Binding the mixed surface of a nucleotidyltransferase domain

The site on this nucleotidyltransferase domain-containing protein from Pseudanabaena cinerea mixes lysine-bearing helices with hydrophobic side chains on strands and loops. An antibody Fv must cover the nonpolar patches while accommodating the charges and backbone groups between them. Every structure, and every gain, loss or tie described here, was computed rather than measured.

Target: MESKVLLQRIKEIVYEIEPTAQIFLYGSRARANARPDSDWDILILVDGVVNPSRRDRLRHQIYEIEWETGEVICSIIRSRQEWNTPRFQQTPFSKSIEKEAILL

Starting Fv: VH: EVQLVESGPALVKPTQTLTLTCSFSGFSLDDLFTYDSWIRQPPGKALEWLALIETFGSKDYITYSSSLKTRLTISKDTSKSQVVLTMTNMDPVDTATYYCARSDIDIEELATAIDLWGRGTLVTVSS VL: QPVLTQPPSASGTPGQRVTISCSGSSSYNFFTGGSWYQQVPGTAPKLLIYGDNARASGVPDRFSGSKSATSASLAISGLQSEDEADYYCAALGGRYEIIWVFGGGTKLTVL

Predicted structure:
């Protein structure tokens, strides 16, 4: 599957459940230095509390895409409010997102 | 190939509303993750971004320049292949060349940039 | 008012290397949105450099870029007379919205 077509499907599915979500593509899996099996890393920021039920809904839809396409999609789902705290912003992960992520 | 062509009045009187249309031709899968902008440039001055729209399914993602937000409205009609900008209460300081532009993402670079520009259309605001 | 700061002018002689700076703040996203545009007078801008030193199609490899969290730099090596133009940097106005901001532009003169 073409990379943009896959990302479009992910964005569509996420927005059907979480219409205010922000979706970031990140990681070392940029096509220039990635293996052909396309290990996709995404960060999903949503407003409010992220409980297990809310997370599981998103992950289930993403899992269905993995089954249909054979792609591996690693998702991290976080509260935008929690993400924006100083403690989260100081983490190595937040710093890598700042440098090597693109908003979809 | 996709091309962007701006159209609208060359002359507008103060207080009038400007309506600019960006017509785009062609369709391809390269249209995925594209964002259409209006950008202006007063004669001899710097580029100023005005507004951006992405149409995603039945929904639009829209952002505006914070300083001009109250005067701007952007819309996109994919069935007509058009992006429209409306700017109210025009003033002589709004005299500029107005560009339609498109940005997309580069997955390998994890980056975005404005890779397609129209020729621009000069709008003069004068009595 | 331009949001990003560029020198208003730069100059060099043919064959020289010229750099153009672009300064902003940590509130701007230079890593994913940092880009450079060339504008020959009377024409529309065109993309030169984006991403991690990626060149747009047709841009010679004597054009290169670098960036940090708060700034970007354009370098032109082997300066040629056709490089005389205005150069603009851009970045995104934040991490969570797609909002473009431009520098004030740099007029490059080839002496």
């Amino acid at each position: 599957m073409e990379s943009k077509v896959l990302l479009q499907r992910i964005k569509e599915i996420v927005y059907e459940i979480e219409p205010t979500a922000q979706i970031f593509l990140y990681g070392s899996r940029a096509r220039a230095n990635a293996r052909p099996d396309s290990d996709w890393d995404i960060l999903i920021l949503v407003d409010g509390v992220v409980n297990p039920s809310r997370r599981d809904r998103l992950r289930h839809q993403i899992y269905e895409i993995e089954w249909e396409t054979g792609e591996v999609i690693c998702s991290i789902i976080r509260s935008r409010q929690e993400w924006n705290t100083p403690r989260f912003q100081q983490t190595p992960f937040s710093k890598s997102i700042e440098k090597e992520a693109i908003l979809l | 190939e996709v091309q962007l062509v701006e159209s609208g009045p060359a002359l507008v009187k103060p207080t009038q509303t400007l309506t600019l249309t960006c017509s785009f031709s062609g369709f391809s899968l390269d249209d995925l993750f594209t964002y259409d902008s209006w950008i202006r440039q007063p004669p001899g001055k710097a580029l100023e971004w005005l507004a951006l729209i992405e149409t995603f399914g039945s929904k639009d993602y829209i952002t505006y320049s914070s300083s001009l937000k109250t005067r701007l409205t952007i819309s996109k009609d994919t069935s007509k292949s058009q992006v429209v900008l409306t700017m109210t209460n025009m003033d002589p300081v709004d005299t500029a060349t107005y560009y339609c532009a498109r940005s997309d993402i580069d997955i390998e670079e994890l980056a975005t940039a404005i890779d397609l520009w129209g020729r621009g259309t000069l709008v003069t605001v004068s009595s | 008012q331009p949001v990003l700061t560029q020198p208003p002018s730069a100059s060099g002689t043919p064959g020289q290397r010229v750099t153009i700076s672009c300064s902003g703040s940590s509130s701007y996203n230079f890593f994913t949105g940092g880009s450079w545009y060339q504008q020959v007078p009377g024409t529309a801008p065109k993309l030169l450099i984006y991403g991690d030193n990626a060149r747009a199609s047709g841009v010679p490899d004597r054009f290169s870029g670098s960036k940090s969290a708060t700034s970007a730099s354009l370098a032109i090596s082997g300066l040629q007379s056709e490089d005389e133009a205005d150069y603009y940097c851009a970045a995104l106005g934040g991490r969570y919205e797609i909002i473009w901001v431009f520098g004030g532009g740099t007029k490059l003169t080839v002496l």

Numbering is sequential along each chain. Binder residues are marked VH or VL, and unmarked residues belong to the target. Each variant was made from, and compared with, the baseline, the best design up to that point.

Variant 1. The predicted effect of VH L32N, VH A111V and VL Y96H on affinity was strongly detrimental. VH Leu32 had rested against Lys4, Val5 and Gln8, while VL Tyr96 had contacted Gln22, Phe24, Leu45 and Trp83 and supplied several hydrogen bonds. The variant could not be placed reliably on the target, so the cause remained uncertain.

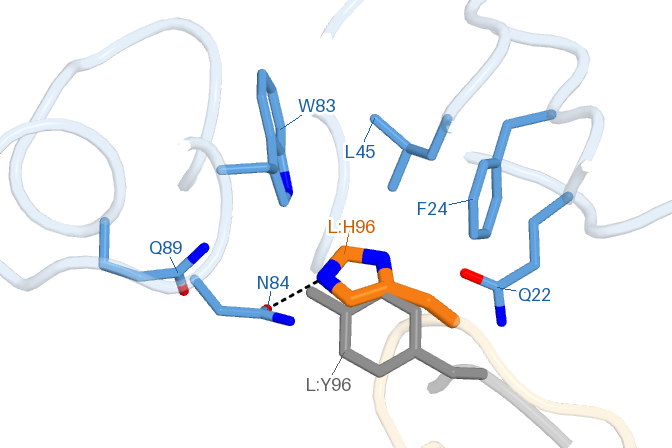
VL Y96H near Phe24, Leu45 and Trp83, with the old side chain gray, the new one orange and target residues blue. Each close-up shows one of several predicted models, with close polar atoms joined by dashes; the text goes by what most predictions agree on, which may be fewer bonds.

Variant 2. The binder was changed by VH F33L, VH L110M and VL E97T, with no net effect expected on binding. VH Leu33 kept Lys4, Leu7 and Gln8 but relinquished Lys11 and Leu104. VH Met110 exchanged Glu100 for Ala30. Both positions stayed hydrophobic, which may explain the tolerance. The baseline was retained.

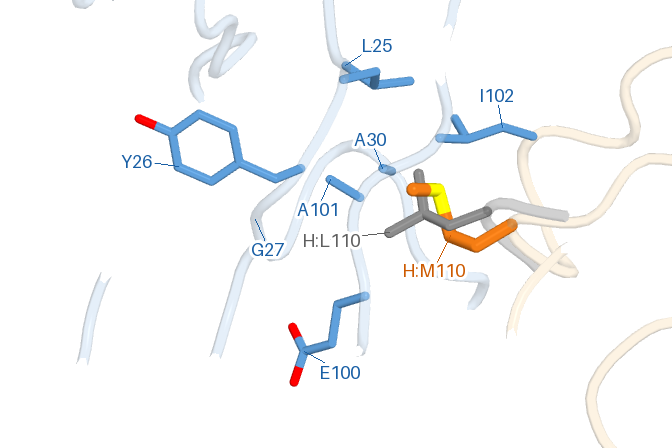
VH L110M near Leu25, Ala30 and Ile102.

Variant 3. With VH F56L, VH D104S and VL T32V, predicted binding went down. VH Ser104 could not replace the aspartate's salt bridge to Lys4, a plausible cost. VH Leu56 lost Gln8, and VL Val32 made no lasting contact.

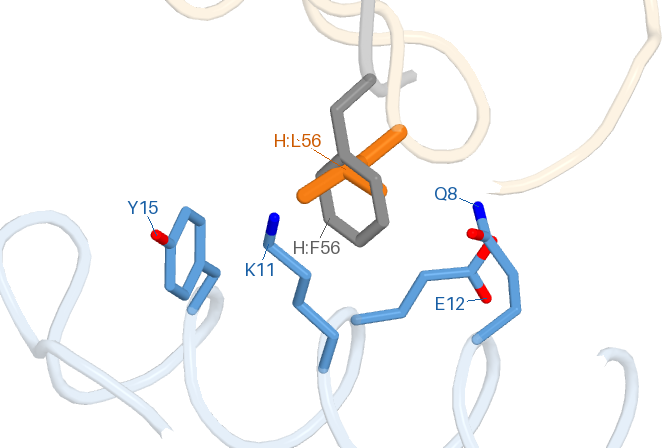
VH F56L near Gln8, Lys11, Glu12 and Tyr15.

Variant 4. The modelled effect of VL F31M and VL R95N was detrimental. VL Phe31 had lain against Lys99 and VL Arg95 against Glu98. Their smaller replacements only grazed this helix, suggesting that useful coverage had been lost.

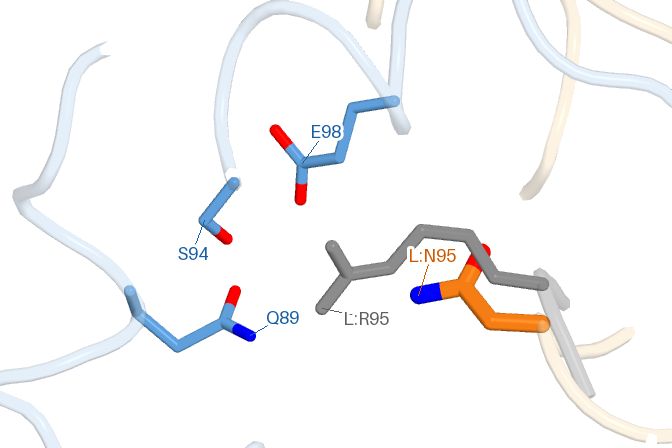
VL R95N near Gln89, Ser94 and Glu98.

Variant 5. VH F56G and VH K59R were introduced, and a predicted enhancement followed. VH Gly56 surrendered the ring's contacts with Gln8, Lys11, Glu12 and Tyr15. VH Arg59, replacing a lysine that scarcely reached the target, packed against and hydrogen-bonded to Tyr15, despite the like charge of nearby Lys11. Removing the ring may have made room for it. The pair entered the baseline.

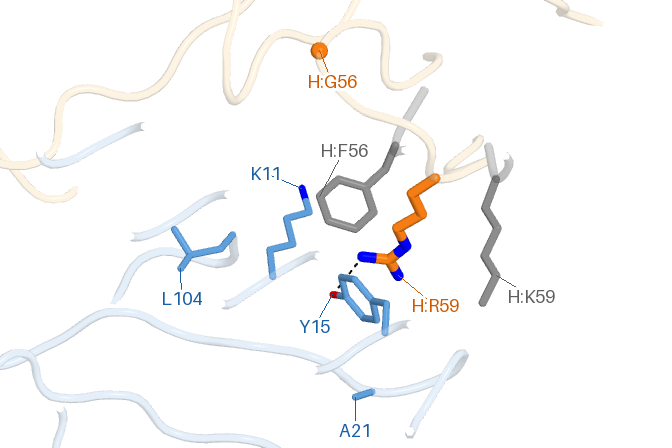
VH F56G and K59R near Lys11 and Tyr15, with the old binder superposed on the new pose.

Variant 6. When VH L32I, VH L110W and VL T32M were made, computed binding fell sharply. VH Ile32 lost Lys4 and Val5, and VL Met32 lacked the threonine's hydrogen bond to the Ala101 backbone. VH Trp110 reached Leu7, Arg29 and Ile102 but left Ala30 and Glu100. Branching or bulk may have spoiled the fit, although the mutations were not separated.

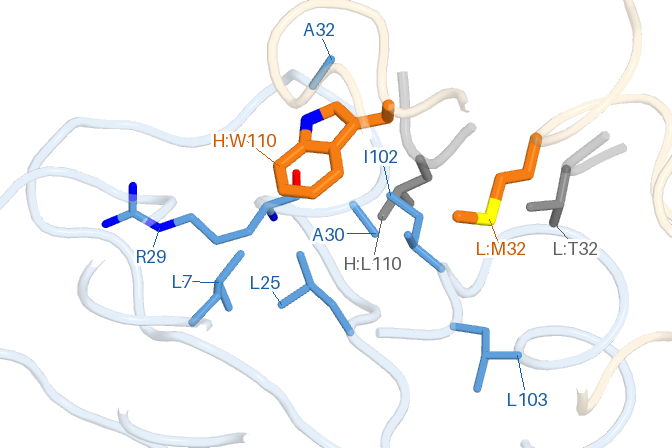
VH L110W and VL T32M near Leu25, Arg29 and Ile102.

Variant 7. For VH F33R and VL F31W, the expected effect on affinity was severely detrimental. VH Arg33 kept none of the phenylalanine's contacts with Lys4, Leu7, Gln8, Lys11 and Leu104. VL Trp31 merely brushed Lys99, and the Fv shifted. A positive charge probably suited the nonpolar patch between two lysines poorly.

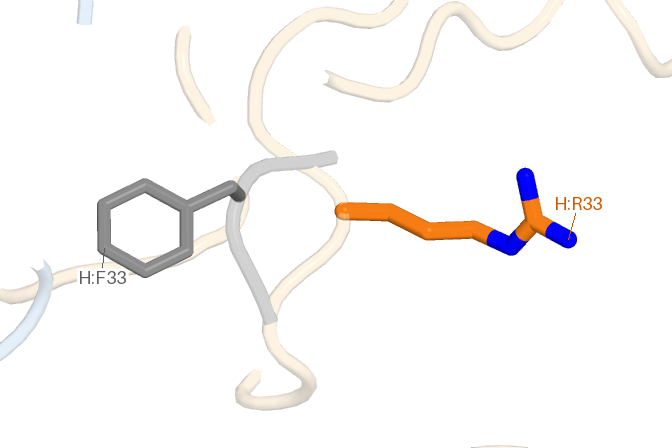
VH F33R, with the old binder superposed on the new pose and no target residue near enough to draw.

Variant 8. The binder received VH L32T and VH T112S, and impairment was predicted. As the Fv moved, VH Thr32 settled by Lys11 and Glu12, away from the leucine's site at Lys4 and Val5. VH Ser112 lost a faint contact with Ile102. A new salt bridge from VH Asp31 to Lys4 apparently could not compensate.

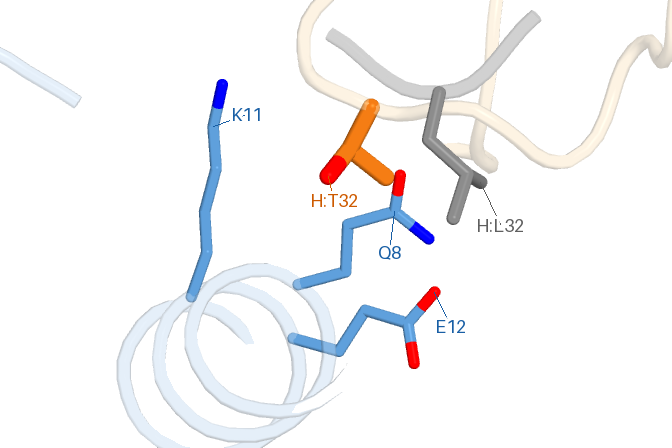
VH L32T near Gln8, Lys11 and Glu12, with the old binder superposed on the new pose.

Variant 9. With VH L32M and VH Y35G, modelled binding declined. VH Met32 also abandoned Lys4 and Val5 for Lys11 and Glu12, hinting that hydrophobicity alone was insufficient there. VH Gly35 gave up the tyrosine's light contacts with Lys11 and Leu104.

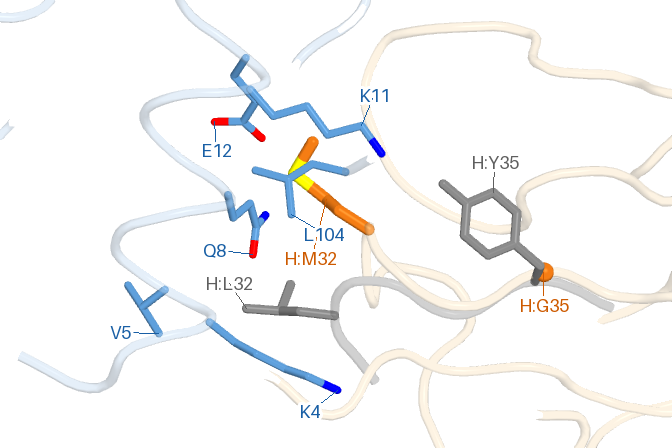
VH L32M and Y35G near Lys4, Val5, Lys11 and Leu104.

Variant 10. The predicted effect of VH F33L and VH T112W was beneficial. VH Leu33 kept most of the phenylalanine's contacts and added a backbone hydrogen bond to Gln8. Where threonine had hardly reached Ile102, VH Trp112 covered Ile102 and Leu104 and hydrogen-bonded to the Leu103 backbone. VH Tyr35 also bonded to the Leu104 backbone. The indole, a broad nonpolar face bearing a donor, plausibly suited this tail, though its contribution was not isolated. Both mutations were carried forward.

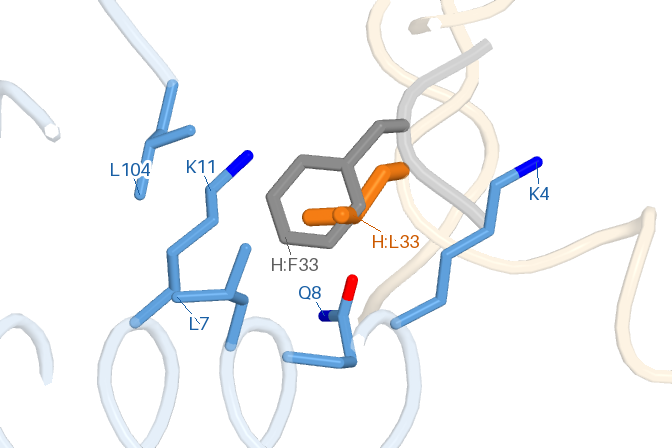
VH F33L near Lys4, Leu7, Gln8, Lys11 and Leu104.

Variant 11. VH Y35H and VH E54R altered the binder, and computed binding was impaired. VH His35 lost the hydrogen bond and packing at Leu104. VH Arg54 reached Tyr15 but replaced a salt bridge to Lys11 with a probably repulsive like charge. VH Leu32 also slipped off Lys4 and Val5.

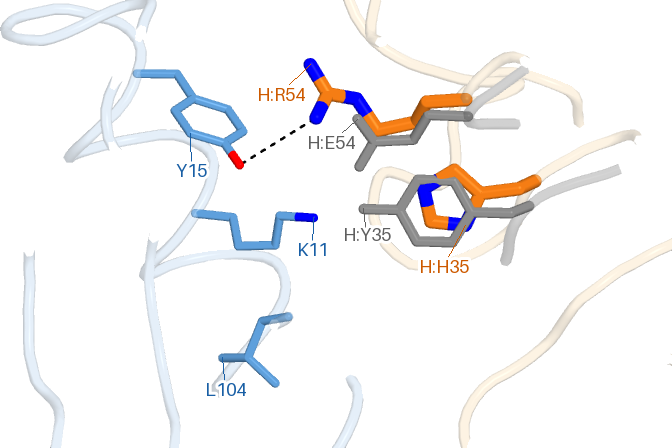
VH E54R and Y35H near Lys11, Tyr15 and Leu104.

Variant 12. After VL R95I and VL I98R, predicted binding stayed about level. VL Ile95 kept Glu98 and added Ile97, while VL Arg98 kept Leu103 and hydrogen-bonded to its backbone. VL Tyr96 lost its packing on Gln22. The contacts did not clearly explain the tie, and neither mutation was kept.

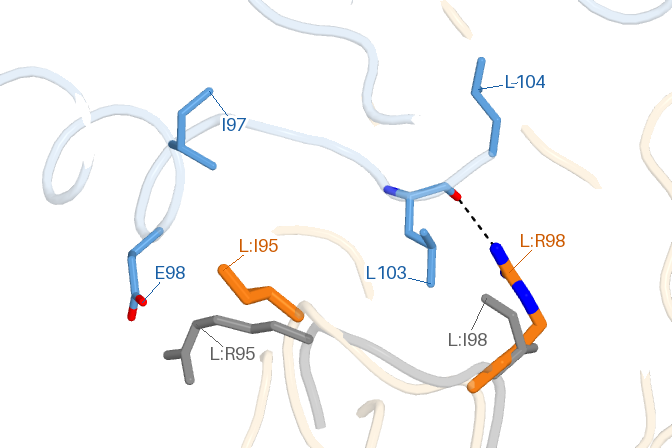
VL R95I and I98R near Ile97, Glu98 and Leu103.

Variant 13. The expected effect of VH L110M, VL T32K and VL R95I was beneficial. Whereas the leucine had touched only Ala30, flexible VH Met110 also reached Leu25, Arg29 and Ile102. VL Lys32 kept Ile102, added Ala101 and hydrogen-bonded to the Ala30 backbone. VL Ile95 again added Ile97. The methionine and isoleucine had each appeared in neutral variants, so the lysine or the combination may have mattered. All three joined the baseline.

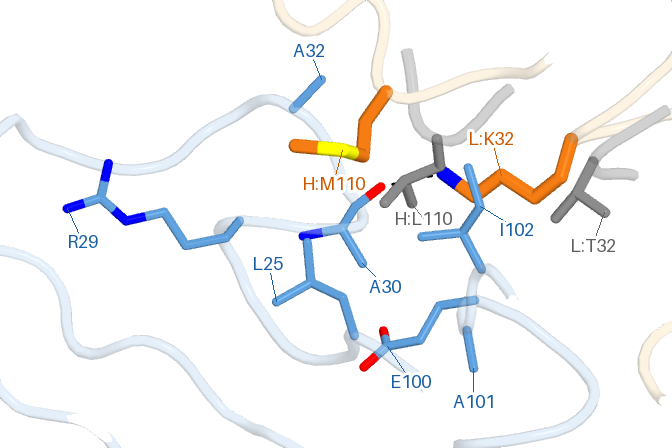
VH L110M and VL T32K near Leu25, Arg29, Ala30 and Ile102.

Variant 14. The binder was modified by VH Y61G and VL I98L, and no net change was predicted. VH Gly61 lost a marginal contact with Leu103, and VL Leu98 touched it more lightly than isoleucine had. These contacts seemed peripheral, and the baseline stood.

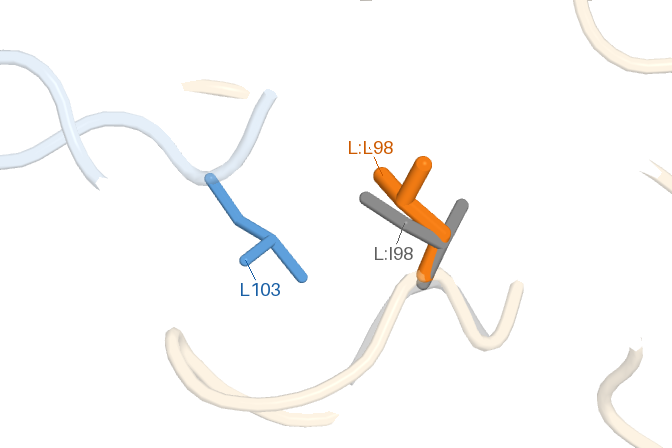
VL I98L near Leu103.

Variant 15. With VH L32N, VH Y35E and VH G57N, modelled binding dropped steeply. VH Asn32 retained only Gln8. VH Glu35 traded the Leu104 hydrogen bond for a salt bridge to Lys11, and VH Asn57 only skimmed Gln8 and Glu12. The new ion pair apparently could not offset the losses.

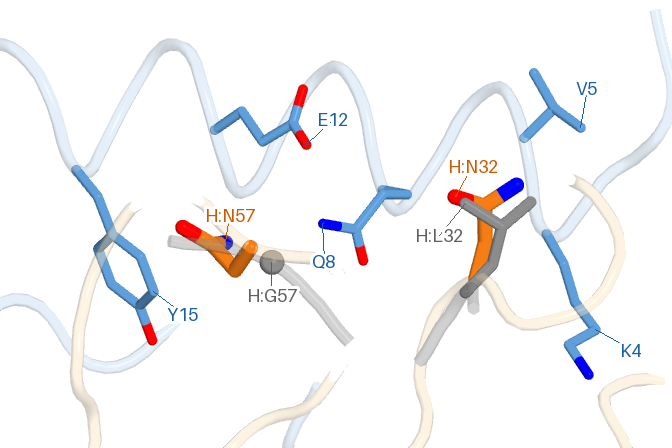
VH L32N and G57N near Lys4, Val5, Gln8 and Glu12.

Variant 13 was the best overall, with a confidently modelled interface and far better predicted binding than the start. It carried VH F33L, F56G, K59R, L110M and T112W, and VL T32K and R95I.

Final Fv: VH: EVQLVESGPALVKPTQTLTLTCSFSGFSLDDLLTYDSWIRQPPGKALEWLALIETGGSRDYITYSSSLKTRLTISKDTSKSQVVLTMTNMDPVDTATYYCARSDIDIEEMAWAIDLWGRGTLVTVSS VL: QPVLTQPPSASGTPGQRVTISCSGSSSYNFFKGGSWYQQVPGTAPKLLIYGDNARASGVPDRFSGSKSATSASLAISGLQSEDEADYYCAALGGIYEIIWVFGGGTKLTVL

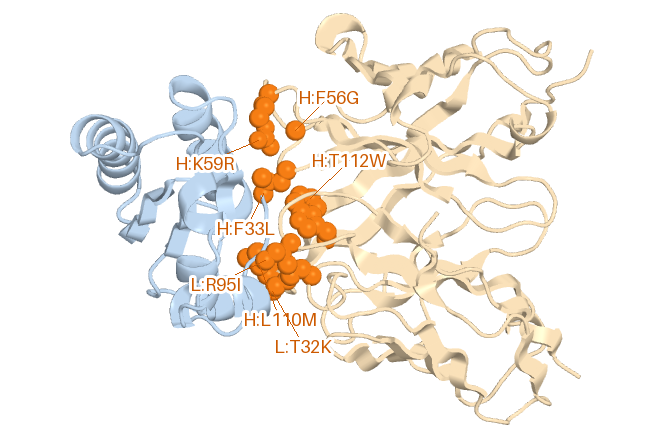
The final complex, with the target pale blue, the binder pale orange and mutated side chains as orange spheres.

On the first helix, the predictions favored leucine at VH 32, a hydrophobe at VH 33, and acids at VH 104 and 54 facing Lys4 and Lys11. Glycine at VH 56 worked alongside VH Arg59 at Tyr15. Around Ala30 and the hydrophobic tail, they favored VH Met110 together with side chains that bonded to the target backbone: VH Tyr35, VH Trp112 and VL Lys32. VL Tyr96 covered Phe24, Leu45 and Trp83, and VL Ile95 met Ile97.

Because mutations came in groups, these preferences remain inferences. The predictions argued against replacing VH Leu32, VH Tyr35, VH Asp104, VL Phe31 or VL Tyr96, against arginine at VH 33 or 54, and against tryptophan at VH 110.